The target is a DUF4406 domain-containing protein from Paenibacillus, or possibly one domain of it. The site is a mostly helical surface, where a hydrophobic patch is ringed by charged side chains.

The target sequence: MSHMPVVYISGPMTGLPEFNHPAFHRAASQLCELGYHVLNPADVVVEQQDWVTYMRADIKLLMDADMVAVLPGWWKSRGAMLEVRLAEALEMKVITIEKLIVGGESA

The starting design, a 68-residue minibinder: MSRRERRRRRYKPLLERFIPRFPRDYRRELADFLRDEDLDGEEREERRRALQEQAAFGEILQEILEEL

Predicted complex (target, then binder):
């Protein structure tokens, strides 16, 4: 029936309380309520908890998405910046979570 | 063709073009960086970490490209 785009959520985690998971989960819930299929890196589970292992899993998720929604502060995260650079190179839409939610509510 | 398959076909050539922007061997680039006497210790460590992450990122992308 509907062909909703798949949205990957990008944003800062390292150095924030609870790895900023509450903000990721809140954004995912909001997008799901609007009908998006959400790929949420906060749900990633890895056997080794190091930067490379998480980044590999995260980029595999991103490659399965149609677009990227960024959380506040994404520009301060080296990981999120790399993800956004990749998304732009892949010609994916990159939009703030706030704008995506407002656009969905206005439609 | 599935949505996933269409996505991968679109992304593959774009990814191939993007990957060369990242260091292939961060050890050489790091050695050149560490000879730069204009940086203080905190800036030096931050640059080192960023270079290591960029090199690892490039390796991850190459790995993913080979799976496409």
């Amino acid at each position: 029936m509907s062909h909703m785009p798949v949205v990957y959520i990008s944003g800062p985690m390292t150095g924030l309380p609870e790895f900023n998971h509450p903000a990721f989960h809140r954004a995912a819930s909001q997008l799901c309520e609007l009908g998006y299929h959400v790929l949420n890196p906060a749900d990633v589970v890895v056997e080794q908890q190091d930067w490379v292992t998480y980044m590999r899993a995260d980029i595999k998720l991103l490659m399965d998405a149609d677009m990227v929604a960024v959380l506040p502060g994404w520009w301060k995260s080296r990981g999120a910046m790399l993800e956004v650079r990749l998304a732009e190179a892949l010609e994916m839409k990159v939009i703030t979570i706030e704008k995506l939610i407002v656009g969905g509510e206005s439609a | 063709m599935s949505r996933r398959e269409r996505r991968r076909r679109r992304y593959k050539p774009l990814l191939e073009r993007f990957i060369p922007r990242f260091p292939r061997d961060y050890r050489r680039e790091l050695a050149d960086f560490l000879r730069d006497e204009d940086l203080d210790g905190e800036e030096r460590e931050e640059r080192r970490r960023a270079l290591q992450e960029q090199a690892a990122f490039g390796e991850i992308l190459q790995e993913i490209l080979e799976e496409l």

The binder laid two helices across the target's patch of M55, I59, M63, L82, L86 and L90. Each step added mutations to the parent, meaning the best design so far, and mutated positions always refer to the binder. All structures and outcomes here were computed, and none was confirmed by experiment.

Step 1 changed L to M at position 14, A to P at 50, E to A at 53 and F to L at 57. F57 had rested against the target's M55, I59, L82 and L86, while E53 paired with its R78. The modelled interaction got much weaker. Leucine missed the target's M55 and L86, and the salt bridges to R78 vanished. Proline may also have strained the second helix.

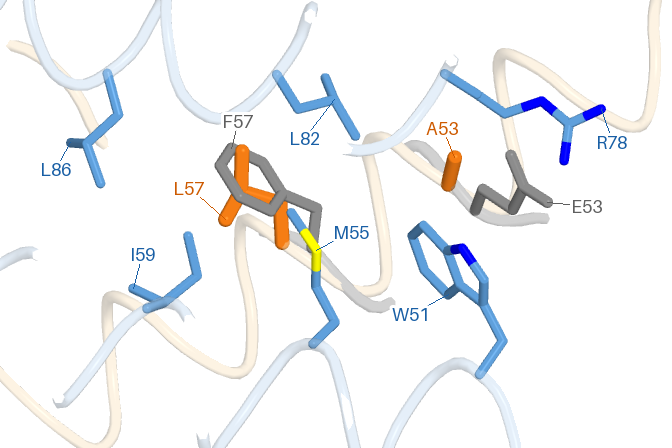
F to L at 57 and E to A at 53 near the target's W51, M55, R78 and L86, with old side chains gray, new ones orange and target residues blue. These views use one predicted model apiece and draw its polar contacts as dashes; the text counts only contacts that most of the models share.

Step 2 swapped F to Y at position 18, R to H at 21, F to P at 22 and L to R at 61. F18 had touched the target's R85, L86 and A89, F22 its R85, and L61 its L86. The modelled interface deteriorated sharply. Tyrosine kept only A89, and positions 22 and 61 lost contact, probably leaving this hydrophobic area poorly covered.

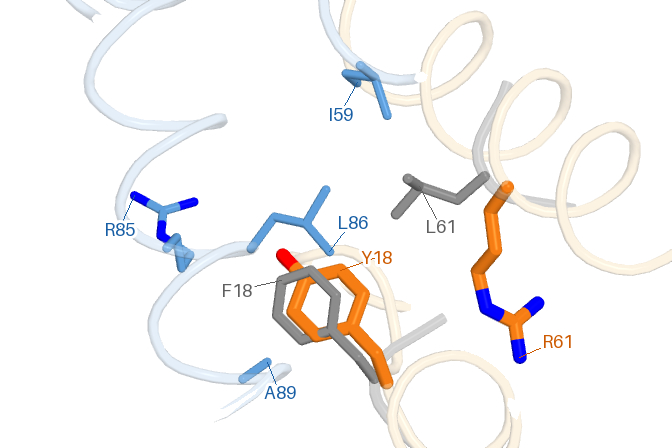
F to Y at 18 and L to R at 61, with the target's R85, L86 and A89.

In step 3 came L to I at position 15, E to M at 46 and F to Y at 57. L15 had grazed the patch, and E46 had paired with the target's R78. The modelled interaction weakened. Tyrosine hydrogen-bonded to the backbone of the target's L82 but left L86, and methionine could not replace the salt bridge. Those losses apparently outweighed closer packing at 15.

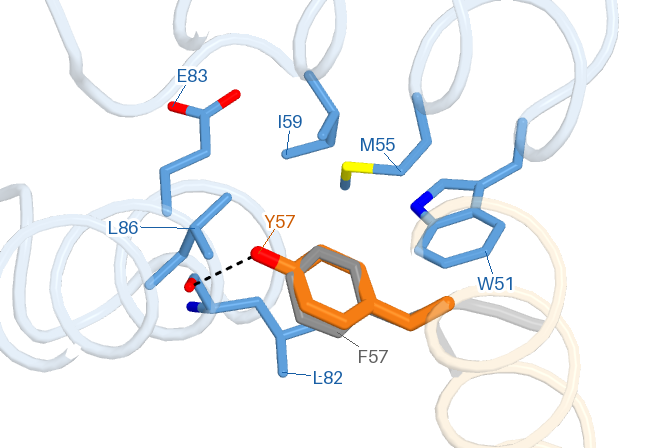
F to Y at 57 among the target's M55, I59, L82 and L86.

Step 4 made R to Y at position 3, R to K at 8, L to V at 14 and F to T at 22. R3 had engaged the target's D66 and M4 backbone, and L14 its L90 and E91. The result was a far weaker modelled interaction. Lysine gained a salt bridge to the target's D64, but tyrosine only brushed D66, and the smaller residues at 14 and 22 lost E91 and R85, plausibly through shorter reach.

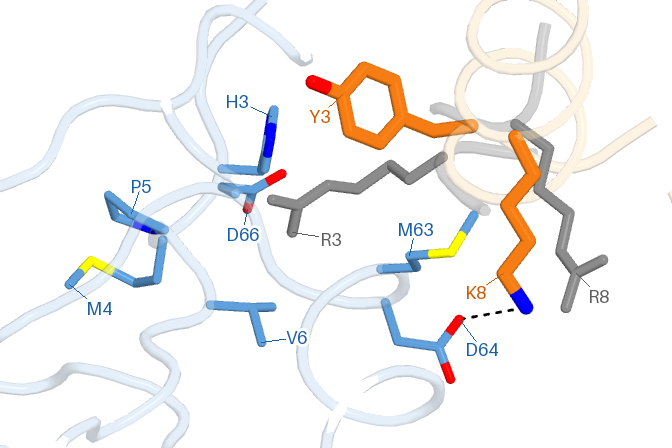
R to Y at 3 and R to K at 8, beside the target's M4, D64 and D66.

Step 5 combined R to K at position 7, F to L at 18, F to I at 57 and E to W at 67. R7 had gripped the target's D64 and A65 backbone and paired with D66. The modelled interface deteriorated. Lysine kept the backbone hydrogen bonds without the salt bridge, and neither replacement for phenylalanine reached the target's L86, suggesting that the rings filled this space better.

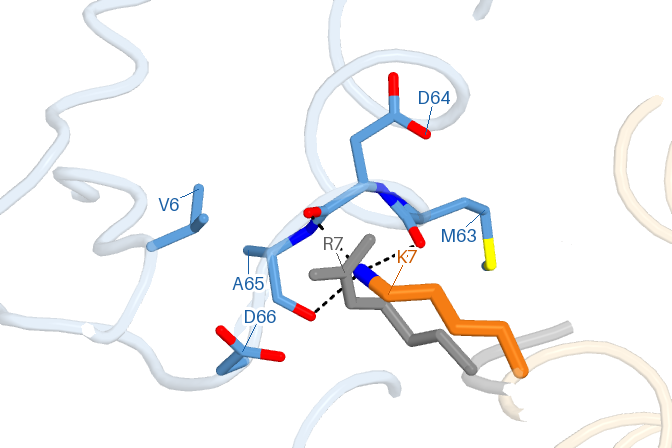
R to K at 7, facing the target's D64, A65 and D66.

Step 6 introduced R to D at position 4, Y to R at 11, R to V at 49 and E to V at 53. R4 had paired with the target's D64, and Y11 had covered its M63, L90 and M92. The modelled interaction became far weaker, and the binder could not be placed reliably. An acid facing an acid and a charge on a hydrophobic surface are both possible causes.

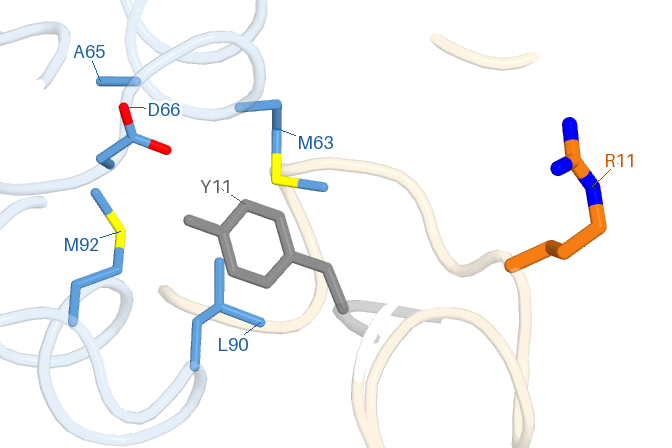
Y to R at 11, overlaid on the parent's pose near the target's M63, L90 and M92.

Step 7 tried R to K at position 8 and L to V at 15, both lightly touching the target, with F to L at 57, in the middle of the patch. The modelled interface deteriorated greatly. Leucine again missed the target's M55 and L86, the likeliest cause, since the other positions had little contact to lose.

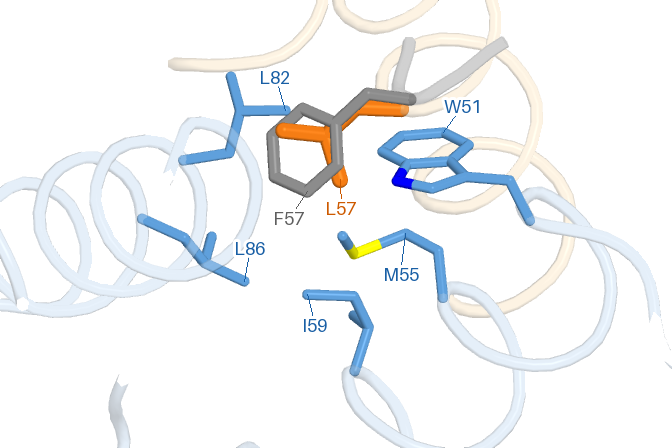
F to L at 57, with the target's M55, I59, L82 and L86.

Step 8 brought L to F at position 14, L to R at 15, F to W at 18 and F to Y at 57, all of which had bordered the target's L86 or L90. The modelled interaction weakened drastically. No dependable arrangement emerged, perhaps because larger side chains crowded the patch.

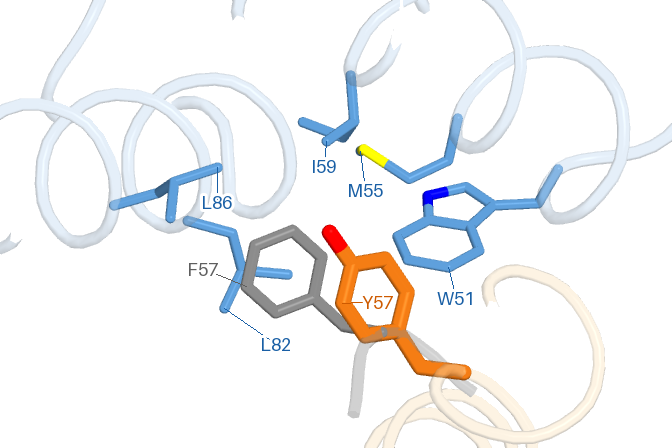
F to Y at 57, overlaid on the parent's pose by the target's I59, L82 and L86.

Step 9 changed R to K at position 3, E to N at 53 and Q to E at 54. R3 and E53 had formed salt bridges at the rim, while Q54 skimmed the target's L82. The modelled interface was essentially unchanged, and the parent stayed. Lysine still paired with the target's D66, and a new bridge from E54 to its R85 may have offset the one lost to R78.

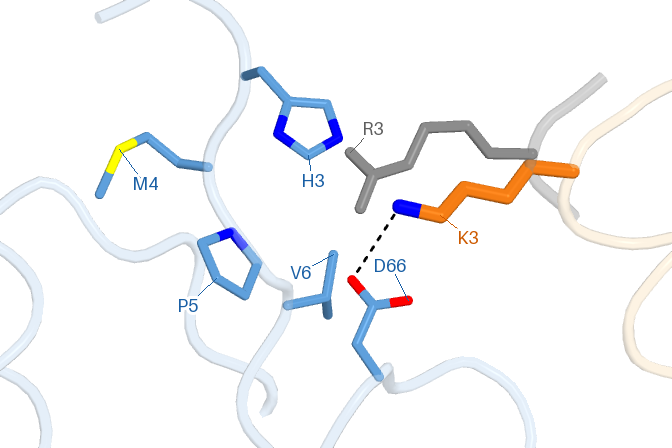
R to K at 3, near the target's M4 and D66.

Step 10 made L to Y at position 15, F to W at 18 and E to F at 53, where the glutamate had touched the target's W51 and R78. The modelled interaction got much weaker. All the new rings made contact, but the binder's F57 lost the target's L86 and its I64 lost M63. Added bulk may have disturbed the existing fit.

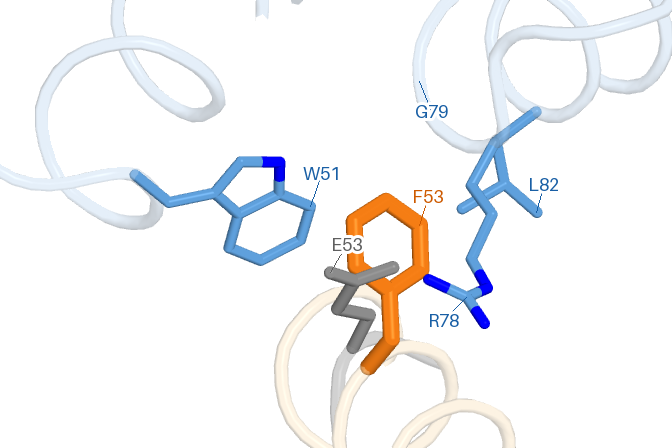
E to F at 53 among the target's W51, R78, G79 and L82.

Step 11 joined E to R at position 37, E to D at 46, A to S at 50 and E to P at 66. E46 had paired with the target's R78 and A50 had brushed it, while the others made no lasting contact. The modelled interface improved, and this design became the parent. Aspartate kept the bridge, and elsewhere the binder's R8 paired with the target's D64 and its I60 reached I59. A subtle repositioning could explain this, though no single mutation can be credited.

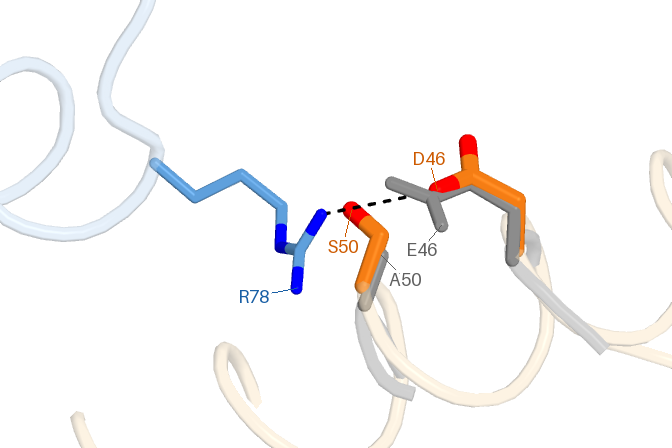
E to D at 46 and A to S at 50, beside the target's R78.

Step 12 applied R to K at position 8, R to Y at 49, I to V at 60 and E to F at 63. I60 had nestled against the target's V52, M55, R56 and I59, and E63 had paired with R56. The modelled interaction was far weaker, with the binder's placement uncertain. Trimming the isoleucine while removing the neighbouring charge may have loosened the second helix.

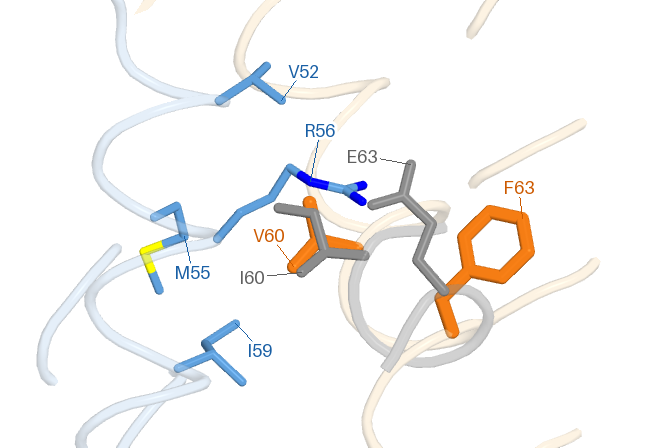
I to V at 60 and E to F at 63, with the target's M55, R56 and I59.

Step 13 made R to P at position 3, R to A at 8 and E to Q at 53, residues that had paired with the target's D66, D64 and R78 respectively. The modelled interaction held about level, so the parent was retained. Those bridges disappeared, though glutamine still touched the target's W51 and R78. These exposed charge pairs seemed dispensable.

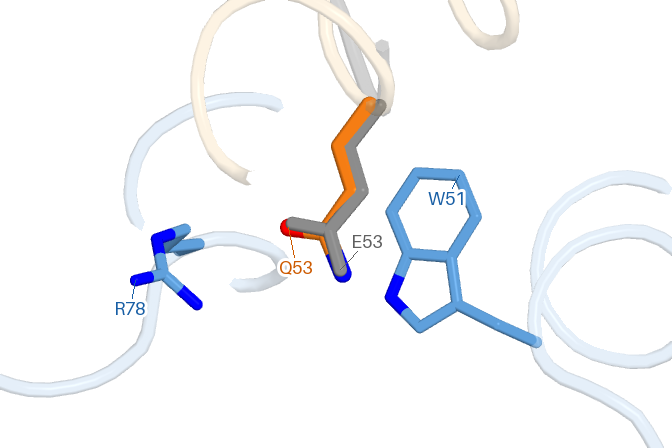
E to Q at 53, next to the target's W51 and R78.

Step 14 changed Y to R at position 11, F to W at 18, A to F at 56 and I to L at 64. Y11 had hydrogen-bonded to the backbone of the target's A65, and I64 had touched its I59 and K60. The modelled interface deteriorated severely, leaving no trustworthy binding geometry. As in step 6, arginine may have been ill suited to the tyrosine's hydrophobic surroundings.

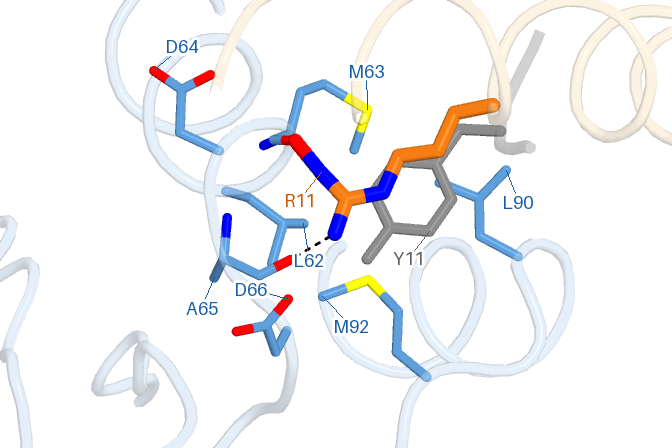
Y to R at 11, with the target's M63, A65, L90 and M92.

In step 15 the mutations were F to I at position 18, E to D at 53 and I to P at 60. F18 and I60 had covered opposite sides of the patch. The modelled interaction got far weaker, and the docking was unreliable. Proline, which lacks the backbone hydrogen a helix needs, was a likely contributor.

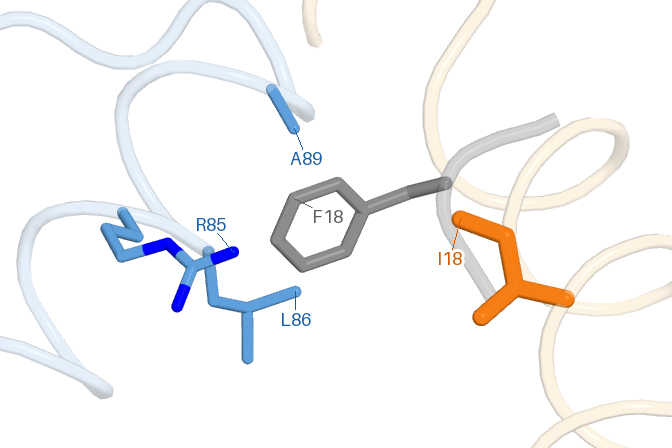
F to I at 18, overlaid on the parent's pose by the target's R85, L86 and A89.

Step 16 swapped R to F at position 4, R to H at 7, L to M at 14 and F to M at 57. The arginines had paired with the target's D64 and D66. The modelled interface deteriorated. F4 touched the target's V6 and D64, and H7 hydrogen-bonded to D66, but neither formed a salt bridge. Methionine at 57 missed the target's L86, probably adding to the cost.

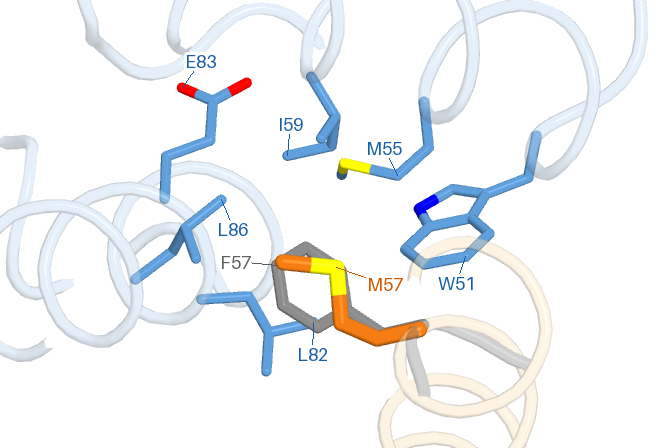
F to M at 57 among the target's M55, I59, L82 and L86.

Step 17 introduced R to N at position 4, R to E at 7, E to K at 53 and L to E at 68. R7 had faced the target's D66, E53 its R78, and L68 its M63. The modelled interaction weakened greatly. The binder shifted and all the mutated positions lost contact, consistent with repulsion from the reversed charges.

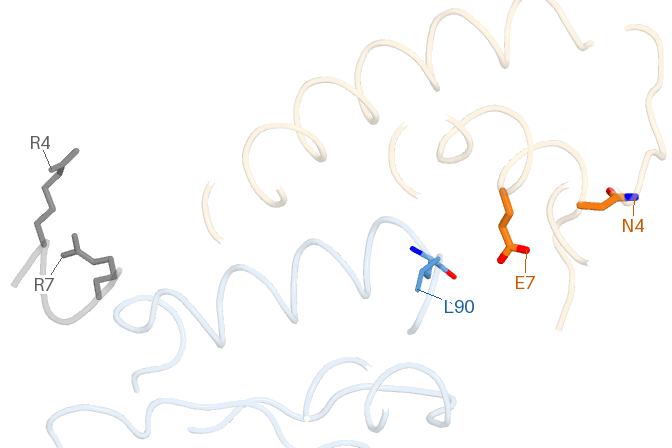
R to E at 7 and R to N at 4, with the target's L90 and the parent overlaid on the variant's pose.

Step 18 made E to Q at position 5, P to Y at 23 and E to Q at 53. Only E53 had steadily touched the target, at W51 and R78. The modelled interaction got stronger, making this the new parent. Glutamine at 53 kept W51, and the binder's D25 gained a salt bridge to the target's R85. Removing the nearby proline may have let the first helix settle, though that mutation was never tested alone.

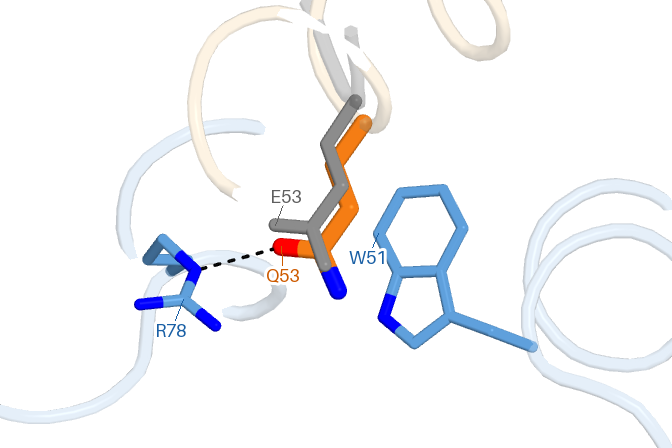
E to Q at 53, with the target's W51 and R78.

Step 19 changed R to A at position 7, L to F at 14, F to W at 57 and L to E at 61. R7 had held the target's acidic edge, and F57 and L61 had shared its L86. The modelled interface deteriorated sharply, and the binder's position became uncertain. Extra bulk and an acid at the patch were plausible causes, as was the missing arginine.

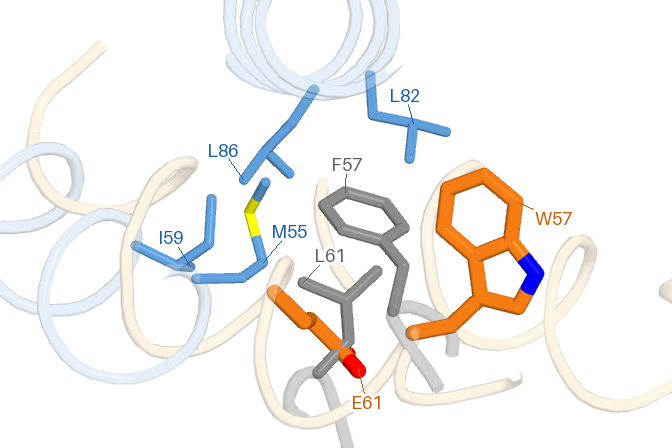
F to W at 57 and L to E at 61, overlaid on the parent's pose near the target's I59, L82 and L86.

The best design came from step 18 and carried the mutations of steps 11 and 18. Its modelled interface was confidently predicted and much improved over the start.

Its sequence: MSRRQRRRRRYKPLLERFIPRFYRDYRRELADFLRDRDLDGEEREDRRRSLQQQAAFGEILQEILPEL

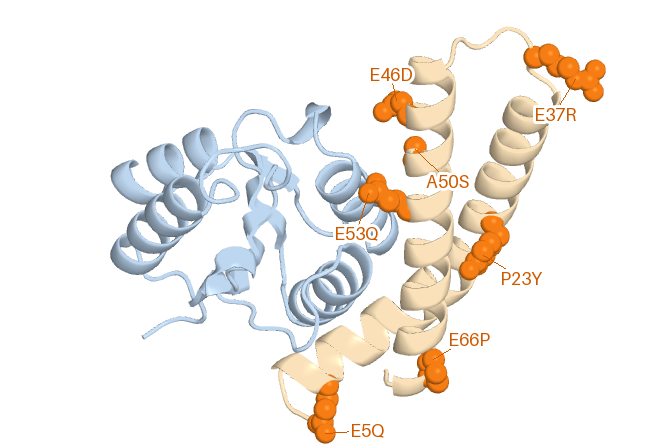
The final complex, with the target pale blue, the binder pale orange and side chains that differ from the start as orange spheres.

Because mutations always came in groups, the lessons for single positions are inferences. The predictions favor a hydrophobic centre with a close fit: phenylalanine at binder positions 18 and 57 and leucine at 61 around the target's L86, tyrosine at 11 over its M63, L90 and M92, and isoleucine at 60 and 64 along its I59. The binder's L14 and F22 extend this cover. Every variant that replaced F18, F57 or Y11 fared worse.

At the rim, the predictions favor arginines at binder positions 4 and 7 facing the target's D64 and D66, and acids at 25, 46 and 63 facing its R85, R78 and R56. Positions 3 and 8 appear more forgiving, and 53 accepts a neutral amide. The predictions argue against charges or extra bulk in the hydrophobic centre, reversed charges at the rim, and prolines within the contacting stretches of helix.